A tryptophan on the C-terminal helix of the target, a Roadblock/LAMTOR2 domain-containing protein from Chloroflexota, marked a site where leucines and an isoleucine lay beside acidic side chains. An 84-residue minibinder faced this surface with its first and third helices.

Target sequence: MMDERPEGATRTGEPTLNRILREMNDEGHFKASVLVSTEGLPLSSASSPFDTETMAAMVALVKNTIQQAREHIGLDEIDEVSIVQGDKMRLICRYLVVGDEELILSVIAPPHQTYRRLTNRALREIKRVWRRIYVA

Starting binder: MGLSQHTVEARRIFREFIKEIKEHPQQARAIAEKYLRKAEALFERFMRESTDPEDRAAARQKFANFKKMLAINLEATLEELRRQ

Here is the predicted structure of the unmutated complex.
Amino acid sequence: MMDERPEGATRTGEPTLNRILREMNDEGHFKASVLVSTEGLPLSSASSPFDTETMAAMVALVKNTIQQAREHIGLDEIDEVSIVQGDKMRLICRYLVVGDEELILSVIAPPHQTYRRLTNRALREIKRVWRRIYVA
Amino acid sequence: MGLSQHTVEARRIFREFIKEIKEHPQQARAIAEKYLRKAEALFERFMRESTDPEDRAAARQKFANFKKMLAINLEATLEELRRQ
Repeated sequence: MMDERPEGATRTGEPTLNRILREMNDEGHFKASVLVSTEGLPLSSASSPFDTETMAAMVALVKNTIQQAREHIGLDEIDEVSIVQGDKMRLICRYLVVGDEELILSVIAPPHQTYRRLTNRALREIKRVWRRIYVA
Repeated sequence: MGLSQHTVEARRIFREFIKEIKEHPQQARAIAEKYLRKAEALFERFMRESTDPEDRAAARQKFANFKKMLAINLEATLEELRRQ
């Protein structure tokens, strides 16, 4: 009996990425999450009611924020970018480098919810899955 | 073709689109049309080969997202040209 992964882990890398985001959202009570390439293409997402317009808006905010930070401030090694609304809801973007690829994990976190431990764990799992997809 | 391979191919197509449209912004509409056709062909190939309803639904969503992101980047390129 091999060490069987949860159902999402037995599929191709895409379902495994979706499961990582889904579990992270459930544990952290995140309202949405998306994994985006630096070109702006959403690669995976987790939110049961999320439509394409919401995902596109998250992707656009992430890409614009990174571009502006690099262009106007010269920040080259960005780990995290966050936008905090008046009600303290946050859009949090975590930067991931795997090989020569750059990916961005974006989450919408409700007020008072801690996110660093959960997103750190998710980033490590994404890195592992991404390496399998790219090497194969 | 599995869903993960489809994702990798779609990203490669999108990356090439971004590179080409930035290098040749005066041809932005033609470039966008070319890469839309490539993404469409990839999507159609995946749908011919896949029978898993969940994978098929995911691929539809990925193609819809690809089209939206392509359009966003095309419009941004055209807007940048107008400012020059």

Every structure and effect described here was predicted by computer, and nothing was measured at the bench. Each mutant was made from the current lead, the best design up to that point.

The first mutant changed Ser4 to His on binder helix 1, where the serine rested against target Ile133. The predicted effect was strongly negative. No reliable binding mode emerged, perhaps because the ring fitted poorly in place of so small a side chain.

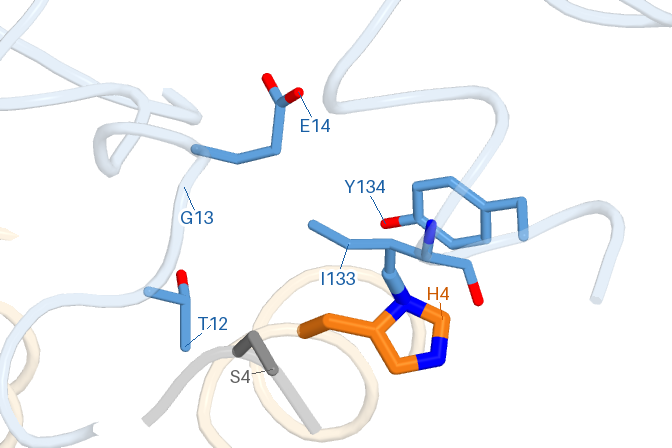
Ser4 to His, with the old side chain in gray, the new in orange, and target residues including Glu14, Ile133 and Tyr134 in blue. These views use one predicted model apiece and draw its polar contacts as dashes; the description keeps to bonds found in a majority of the models.

On helix 3, Glu54 to His replaced a residue with no consistent target contact. This had a large negative predicted effect. The binder's placement became uncertain, which the starting contacts did not explain.

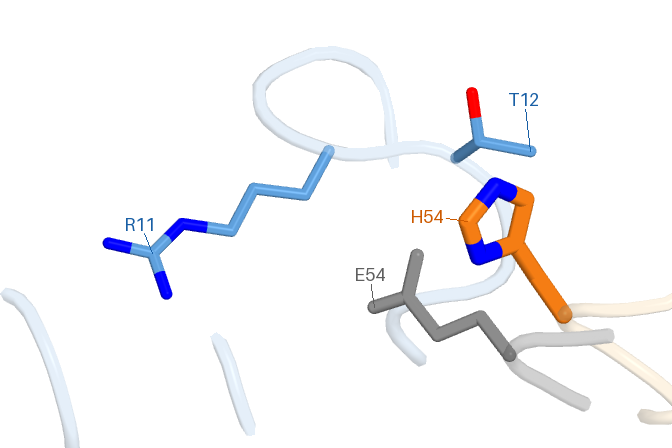
Glu54 to His, with target Arg11 and Thr12.

Lys62 to His and Asn65 to Thr came together on helix 3. The lysine formed a salt bridge with target Glu14 and a hydrogen bond to the target's Leu43 backbone, while the asparagine grazed target Pro42 and Thr52. The predicted effect was sharply negative, leaving no dependable complex. Losing the lysine's reach and charge may have mattered, but this mutant could not separate the edits.

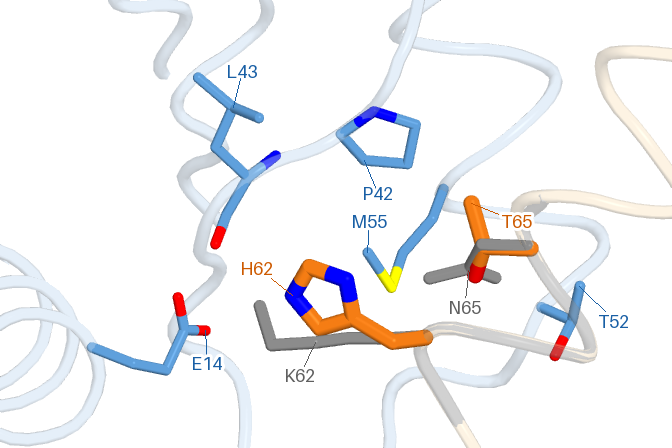
Lys62 to His and Asn65 to Thr, overlaid on the earlier pose, with target Glu14, Pro42, Leu43 and Thr52.

Arg11 to Leu, on helix 1, removed a side chain that lay against target Ser37 and Trp130 and paired with target Glu39 and Glu101. The predicted effect was positive, and this mutant became the current lead. The binder shifted, setting Leu11 against target Leu43 and Trp130, Arg12 against target Tyr134, and Met69 against target Thr52. A nonpolar side chain apparently suited this patch well enough to outweigh the lost salt bridges.

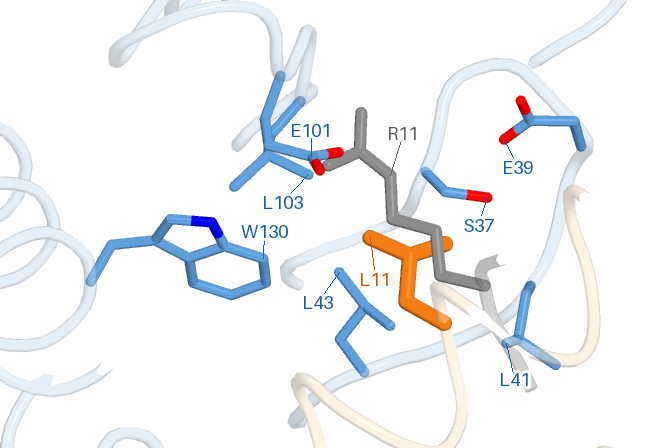
Arg11 to Leu, among target Ser37, Glu39, Leu43, Glu101 and Trp130.

Arg15 to Asp was combined with Lys62 to Arg. On helix 1, Arg15 formed salt bridges with target Glu39 and Glu101 and bonded to the target's Glu102 backbone; Lys62 held the backbone of target Leu43. Together they had a strongly negative predicted effect, with no convincing docked arrangement. An aspartate facing glutamates was probably repelled, although the bulkier Arg62 may have contributed.

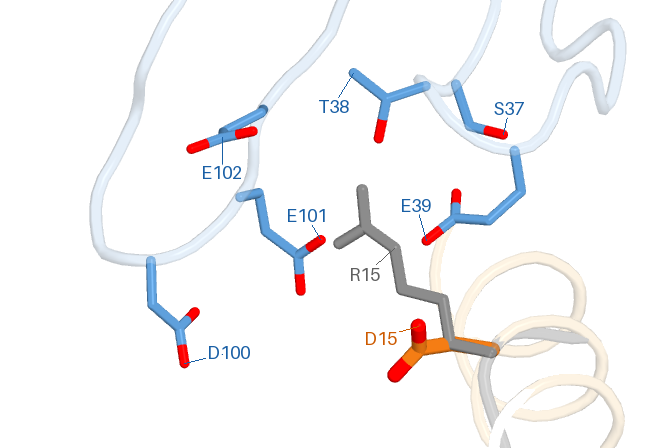
Arg15 to Asp, overlaid on the earlier pose, with target Glu39, Asp100, Glu101 and Glu102.

Ser4 to Tyr enlarged a residue that now only brushed target Pro15, Thr16, Leu17, Val129 and Ile133. The predicted effect was negative. The tyrosine pressed against all of these and target Glu14, and hydrogen-bonded to the target backbone from Pro15 to Leu17. However, binder Gln5 lost target Ile133 and binder Thr7 lost target Leu17, suggesting that the ring made room at its neighbors' expense.

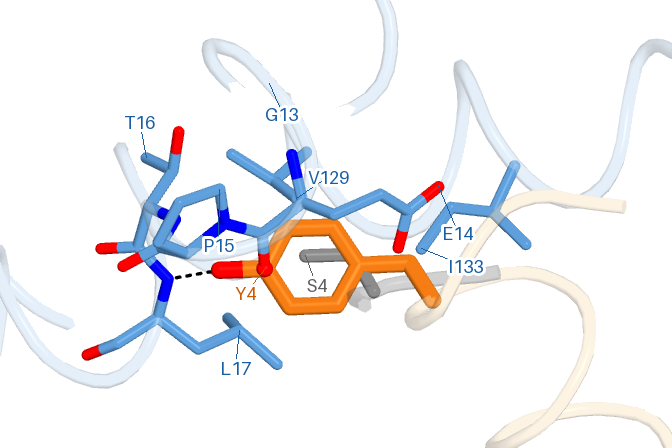
Ser4 to Tyr, with target Pro15, Thr16, Leu17, Val129 and Ile133.

Another mutant joined Leu3 to Ile with Arg15 to Lys, both on helix 1. The leucine scarcely reached target Asn18, and the arginine engaged target Glu39, Glu101 and the Glu102 backbone. With a positive predicted effect, both edits were carried forward. Ile3 settled on target Thr16, and Leu11 gained target Ser37. Lys15 stayed against target Glu39, kept the Glu101 salt bridge and bonded to the target's Asp100 backbone. Better packing with the charge preserved was a plausible cause, though neither edit was tested alone.

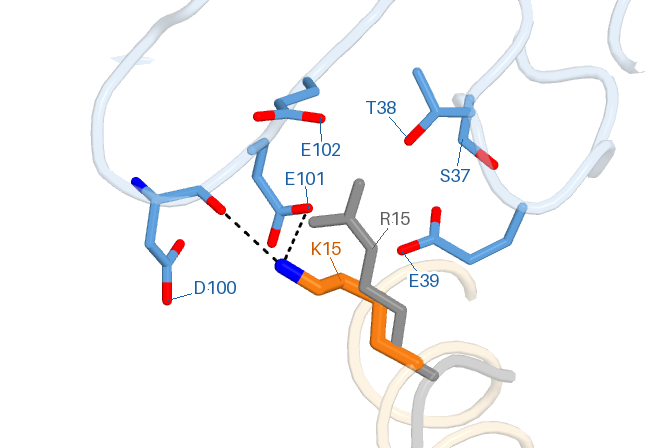
Arg15 to Lys, with target Glu39, Asp100, Glu101 and Glu102.

Asn65 to Thr was then made alone, where the asparagine now leaned on target Pro42. Its predicted effect was neutral. Threonine kept that contact, while binder Thr7 regained target Leu17 and Leu11 lost target Trp130. This tolerance pointed to His62 as the problem in the earlier pair, albeit on a different lead.

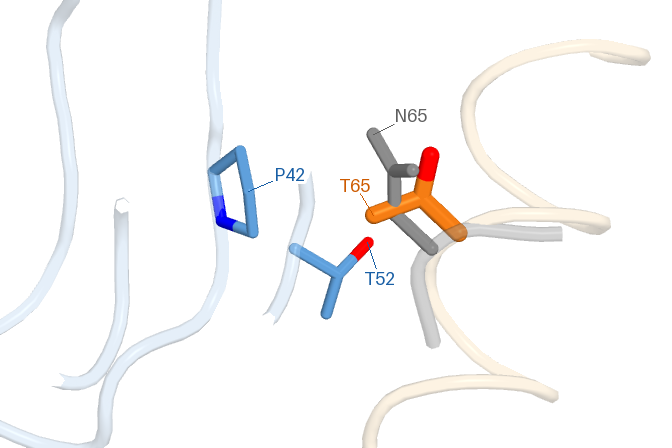
Asn65 to Thr, beside target Pro42 and Thr52.

Ala58 to His altered a helix 3 residue in faint contact with target Asn18. The predicted effect was negligible. Histidine lay against Asn18 and hydrogen-bonded to it, but such a bond may merely have replaced one with water.

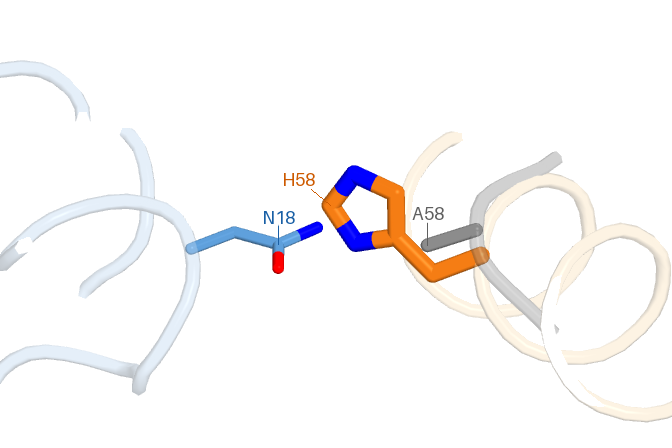
Ala58 to His, beside target Asn18.

On helix 1, Thr7 to Leu changed a residue resting on target Leu43. The predicted effect proved heavily negative, and the binder could not be placed reliably. Leucine may have been too large for the space.

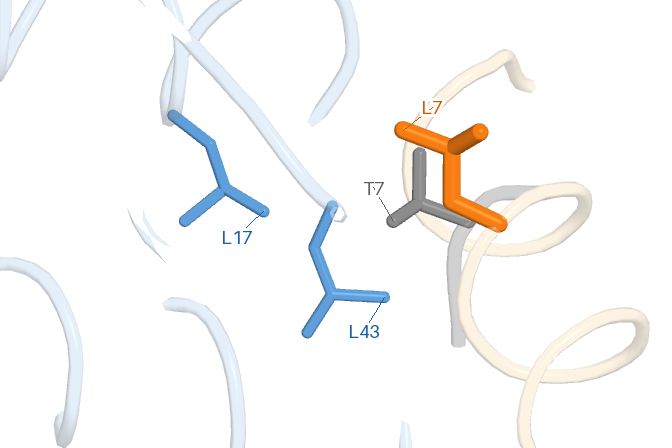
Thr7 to Leu, with target Leu17 and Leu43.

Phe14 to Leu took from helix 1 a ring that covered target Glu39 and Leu41. A large negative predicted effect followed. The leucine retained only Leu41, while binder Lys15 lost its bond to target Asp100 and binder Phe66 left target Leu41. The broad ring seemed to support the surrounding interface.

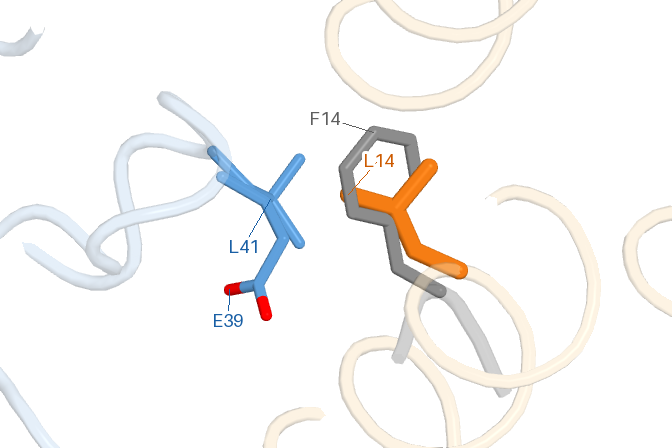
Phe14 to Leu, with target Glu39 and Leu41.

Val8 to Leu lengthened a helix 1 side chain nestled against target Trp130, Ile133 and Tyr134. There was essentially no predicted effect. Leucine kept those partners and reached target Glu101, but binder Gln5 lost target Ile133, possibly an even trade.

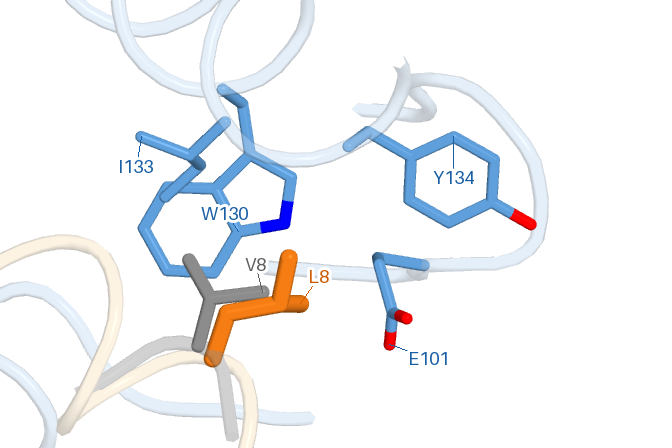
Val8 to Leu, with target Glu101, Trp130, Ile133 and Tyr134.

Met69 to Lys put a charge where helix 3 met target Gly40, Leu41, Thr52 and Ala56. The predicted effect was severely negative. No trustworthy complex resulted, probably because this largely nonpolar patch could not compensate for burying a charge.

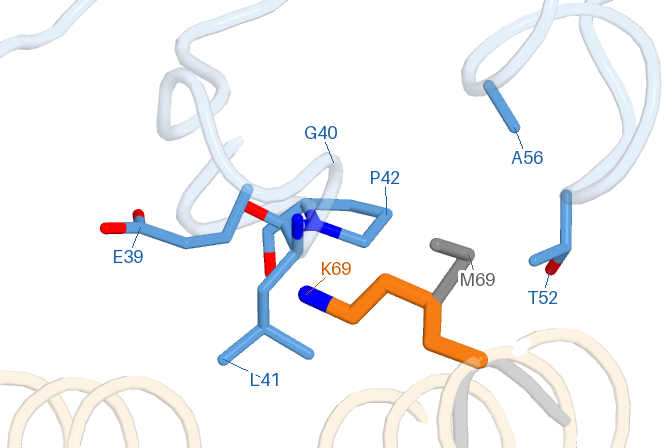
Met69 to Lys, overlaid on the earlier pose, with target Gly40, Leu41, Thr52 and Ala56.

Met69 to Tyr, at that same patch, was paired with Lys15 to His, where the lysine contacted target Glu39, Asp100 and Glu101. The pair's predicted effect was strongly negative, and the binding mode was unresolved. Crowding by tyrosine, loss of the lysine's charge, or both could have been responsible.

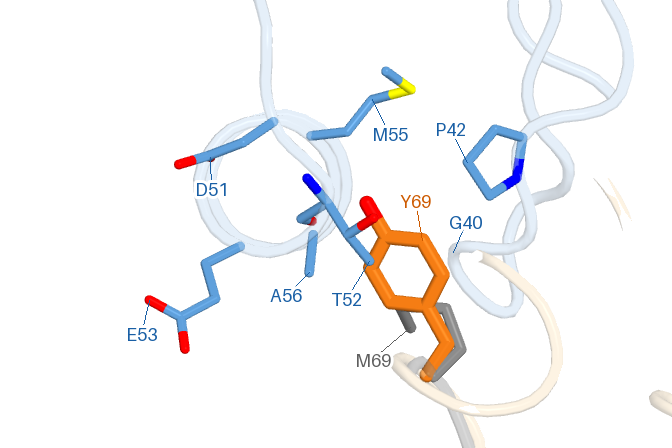
Met69 to Tyr, overlaid on the earlier pose, with target Gly40, Pro42, Thr52 and Ala56.

Ile3 to Thr made the binder residue lying on target Thr16 smaller and more polar. The predicted effect came out neutral. Threonine only skimmed Thr16, and binder Lys62 lost its bond to target Leu43, so neither contact appeared decisive alone.

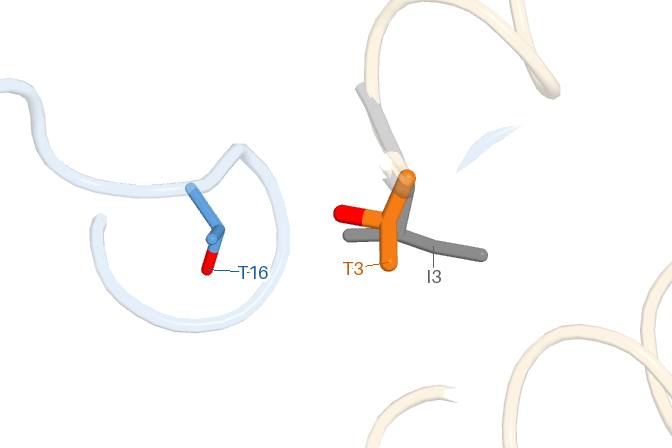
Ile3 to Thr, beside target Thr16.

Ser4 to Asp introduced an acid where the serine lightly touched target Thr16, Leu17, Val129 and Ile133. The predicted effect was strongly positive, making this the current lead. Aspartate fitted against Thr16, Leu17 and Val129 and hydrogen-bonded to the Leu17 backbone, although binder Lys15 lost its bond to target Asp100. Leu17 lay at the start of a target helix, where free backbone NH groups commonly welcome a carboxylate. Aspartate may thus have capped that helix without the bulk of histidine or tyrosine.

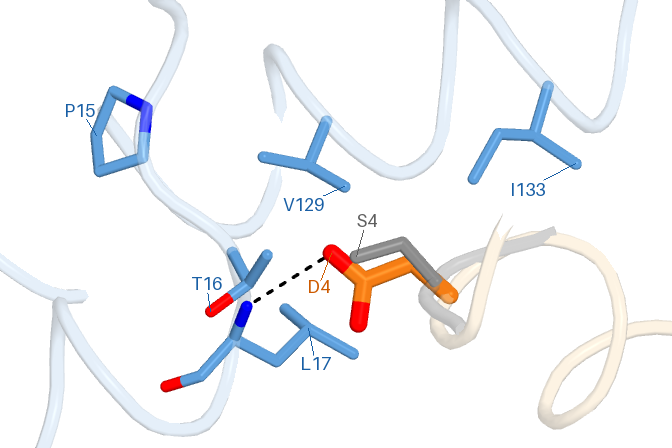
Ser4 to Asp, with target Thr16, Leu17, Val129 and Ile133.

Phe14 to His came with Asp52 to Asn. The phenylalanine lay over target Glu39 and Leu41, and the aspartate, in a binder loop, just reached target Arg5. Their combined predicted effect was neutral. His14 kept both partners, while Asn52 had no lasting contact. Binder Leu11 exchanged target Ser37 and Trp130 for Glu101, and Lys15 recovered its bond to target Asp100. A flat ring may have preserved what leucine at position 14 could not, though the second edit clouded the comparison.

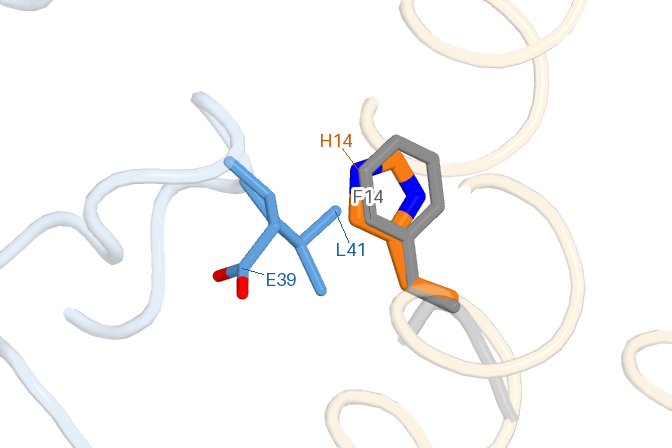
Phe14 to His, with target Glu39 and Leu41.

Leu11 to Pro changed the binder residue seated among target Ser37, Leu41, Leu43 and Trp130. Here the predicted effect was steeply negative. Proline retained only the leucines, binder Asp4 traded its hold on target Leu17 for a bond to Thr16, and Lys15 no longer packed against target Glu101. New contacts from binder Ile3 and Thr7 did not compensate. Proline probably distorted helix 1 and underfilled the site.

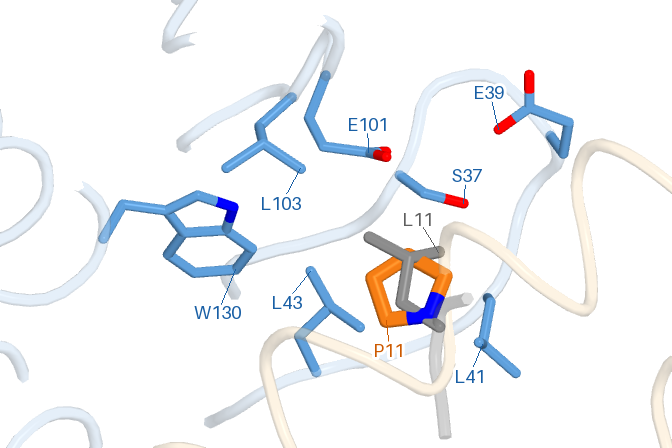
Leu11 to Pro, among target Ser37, Leu41, Leu43 and Trp130.

Val8 to Leu was repeated on the lead carrying Asp4, where the valine touched target Trp130 and Ile133. The predicted effect was again neutral. Leucine added target Tyr134 while binder Gln5 lost target Ile133, suggesting that extra bulk only redistributed the packing.

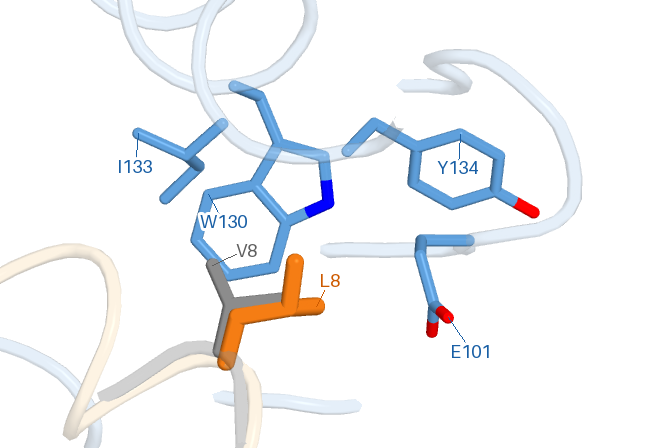
Val8 to Leu, near target Glu101, Trp130, Ile133 and Tyr134.

The best design overall carried Leu3 to Ile, Ser4 to Asp, Arg11 to Leu and Arg15 to Lys. It ranked far above the start, with a confidently predicted interface.

Final binder: MGIDQHTVEALRIFKEFIKEIKEHPQQARAIAEKYLRKAEALFERFMRESTDPEDRAAARQKFANFKKMLAINLEATLEELRRQ

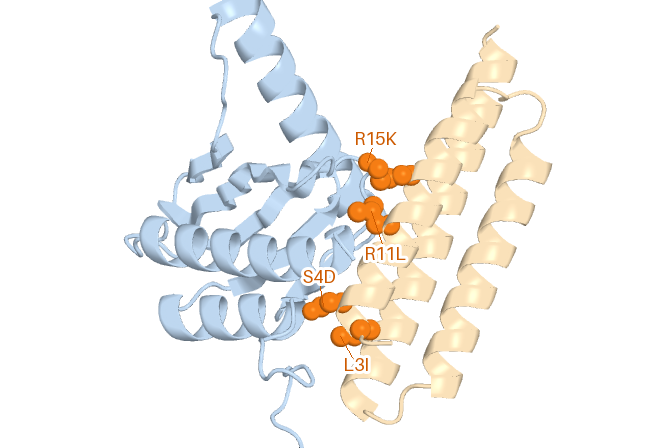
The final complex, with the target in pale blue, the binder in pale orange and side chains differing from the start as orange spheres.

Against this target, the predictions favored a first helix with a nonpolar center between charged anchors. At the center, binder Leu11 met target Leu41, Leu43 and Trp130, supported by a compact Thr7, valine or leucine at position 8, and a ring at position 14. The anchors were Asp4, at the backbone of target Leu17, and a positive side chain at position 15, beside target Glu39 and Glu101. On helix 3, they favored keeping the flexible, uncharged Met69, probably Lys62, and Glu54, which in the final model paired with target Arg22 despite lying near target Glu7. Binder positions 3, 58 and 65 tolerated the single edits tried. The predictions disfavored rings at position 4, leucine at 7 or 14, proline at 11, histidine at 54 and lysine at 69, and, on the weaker evidence of paired edits, losing the positive charge at 15.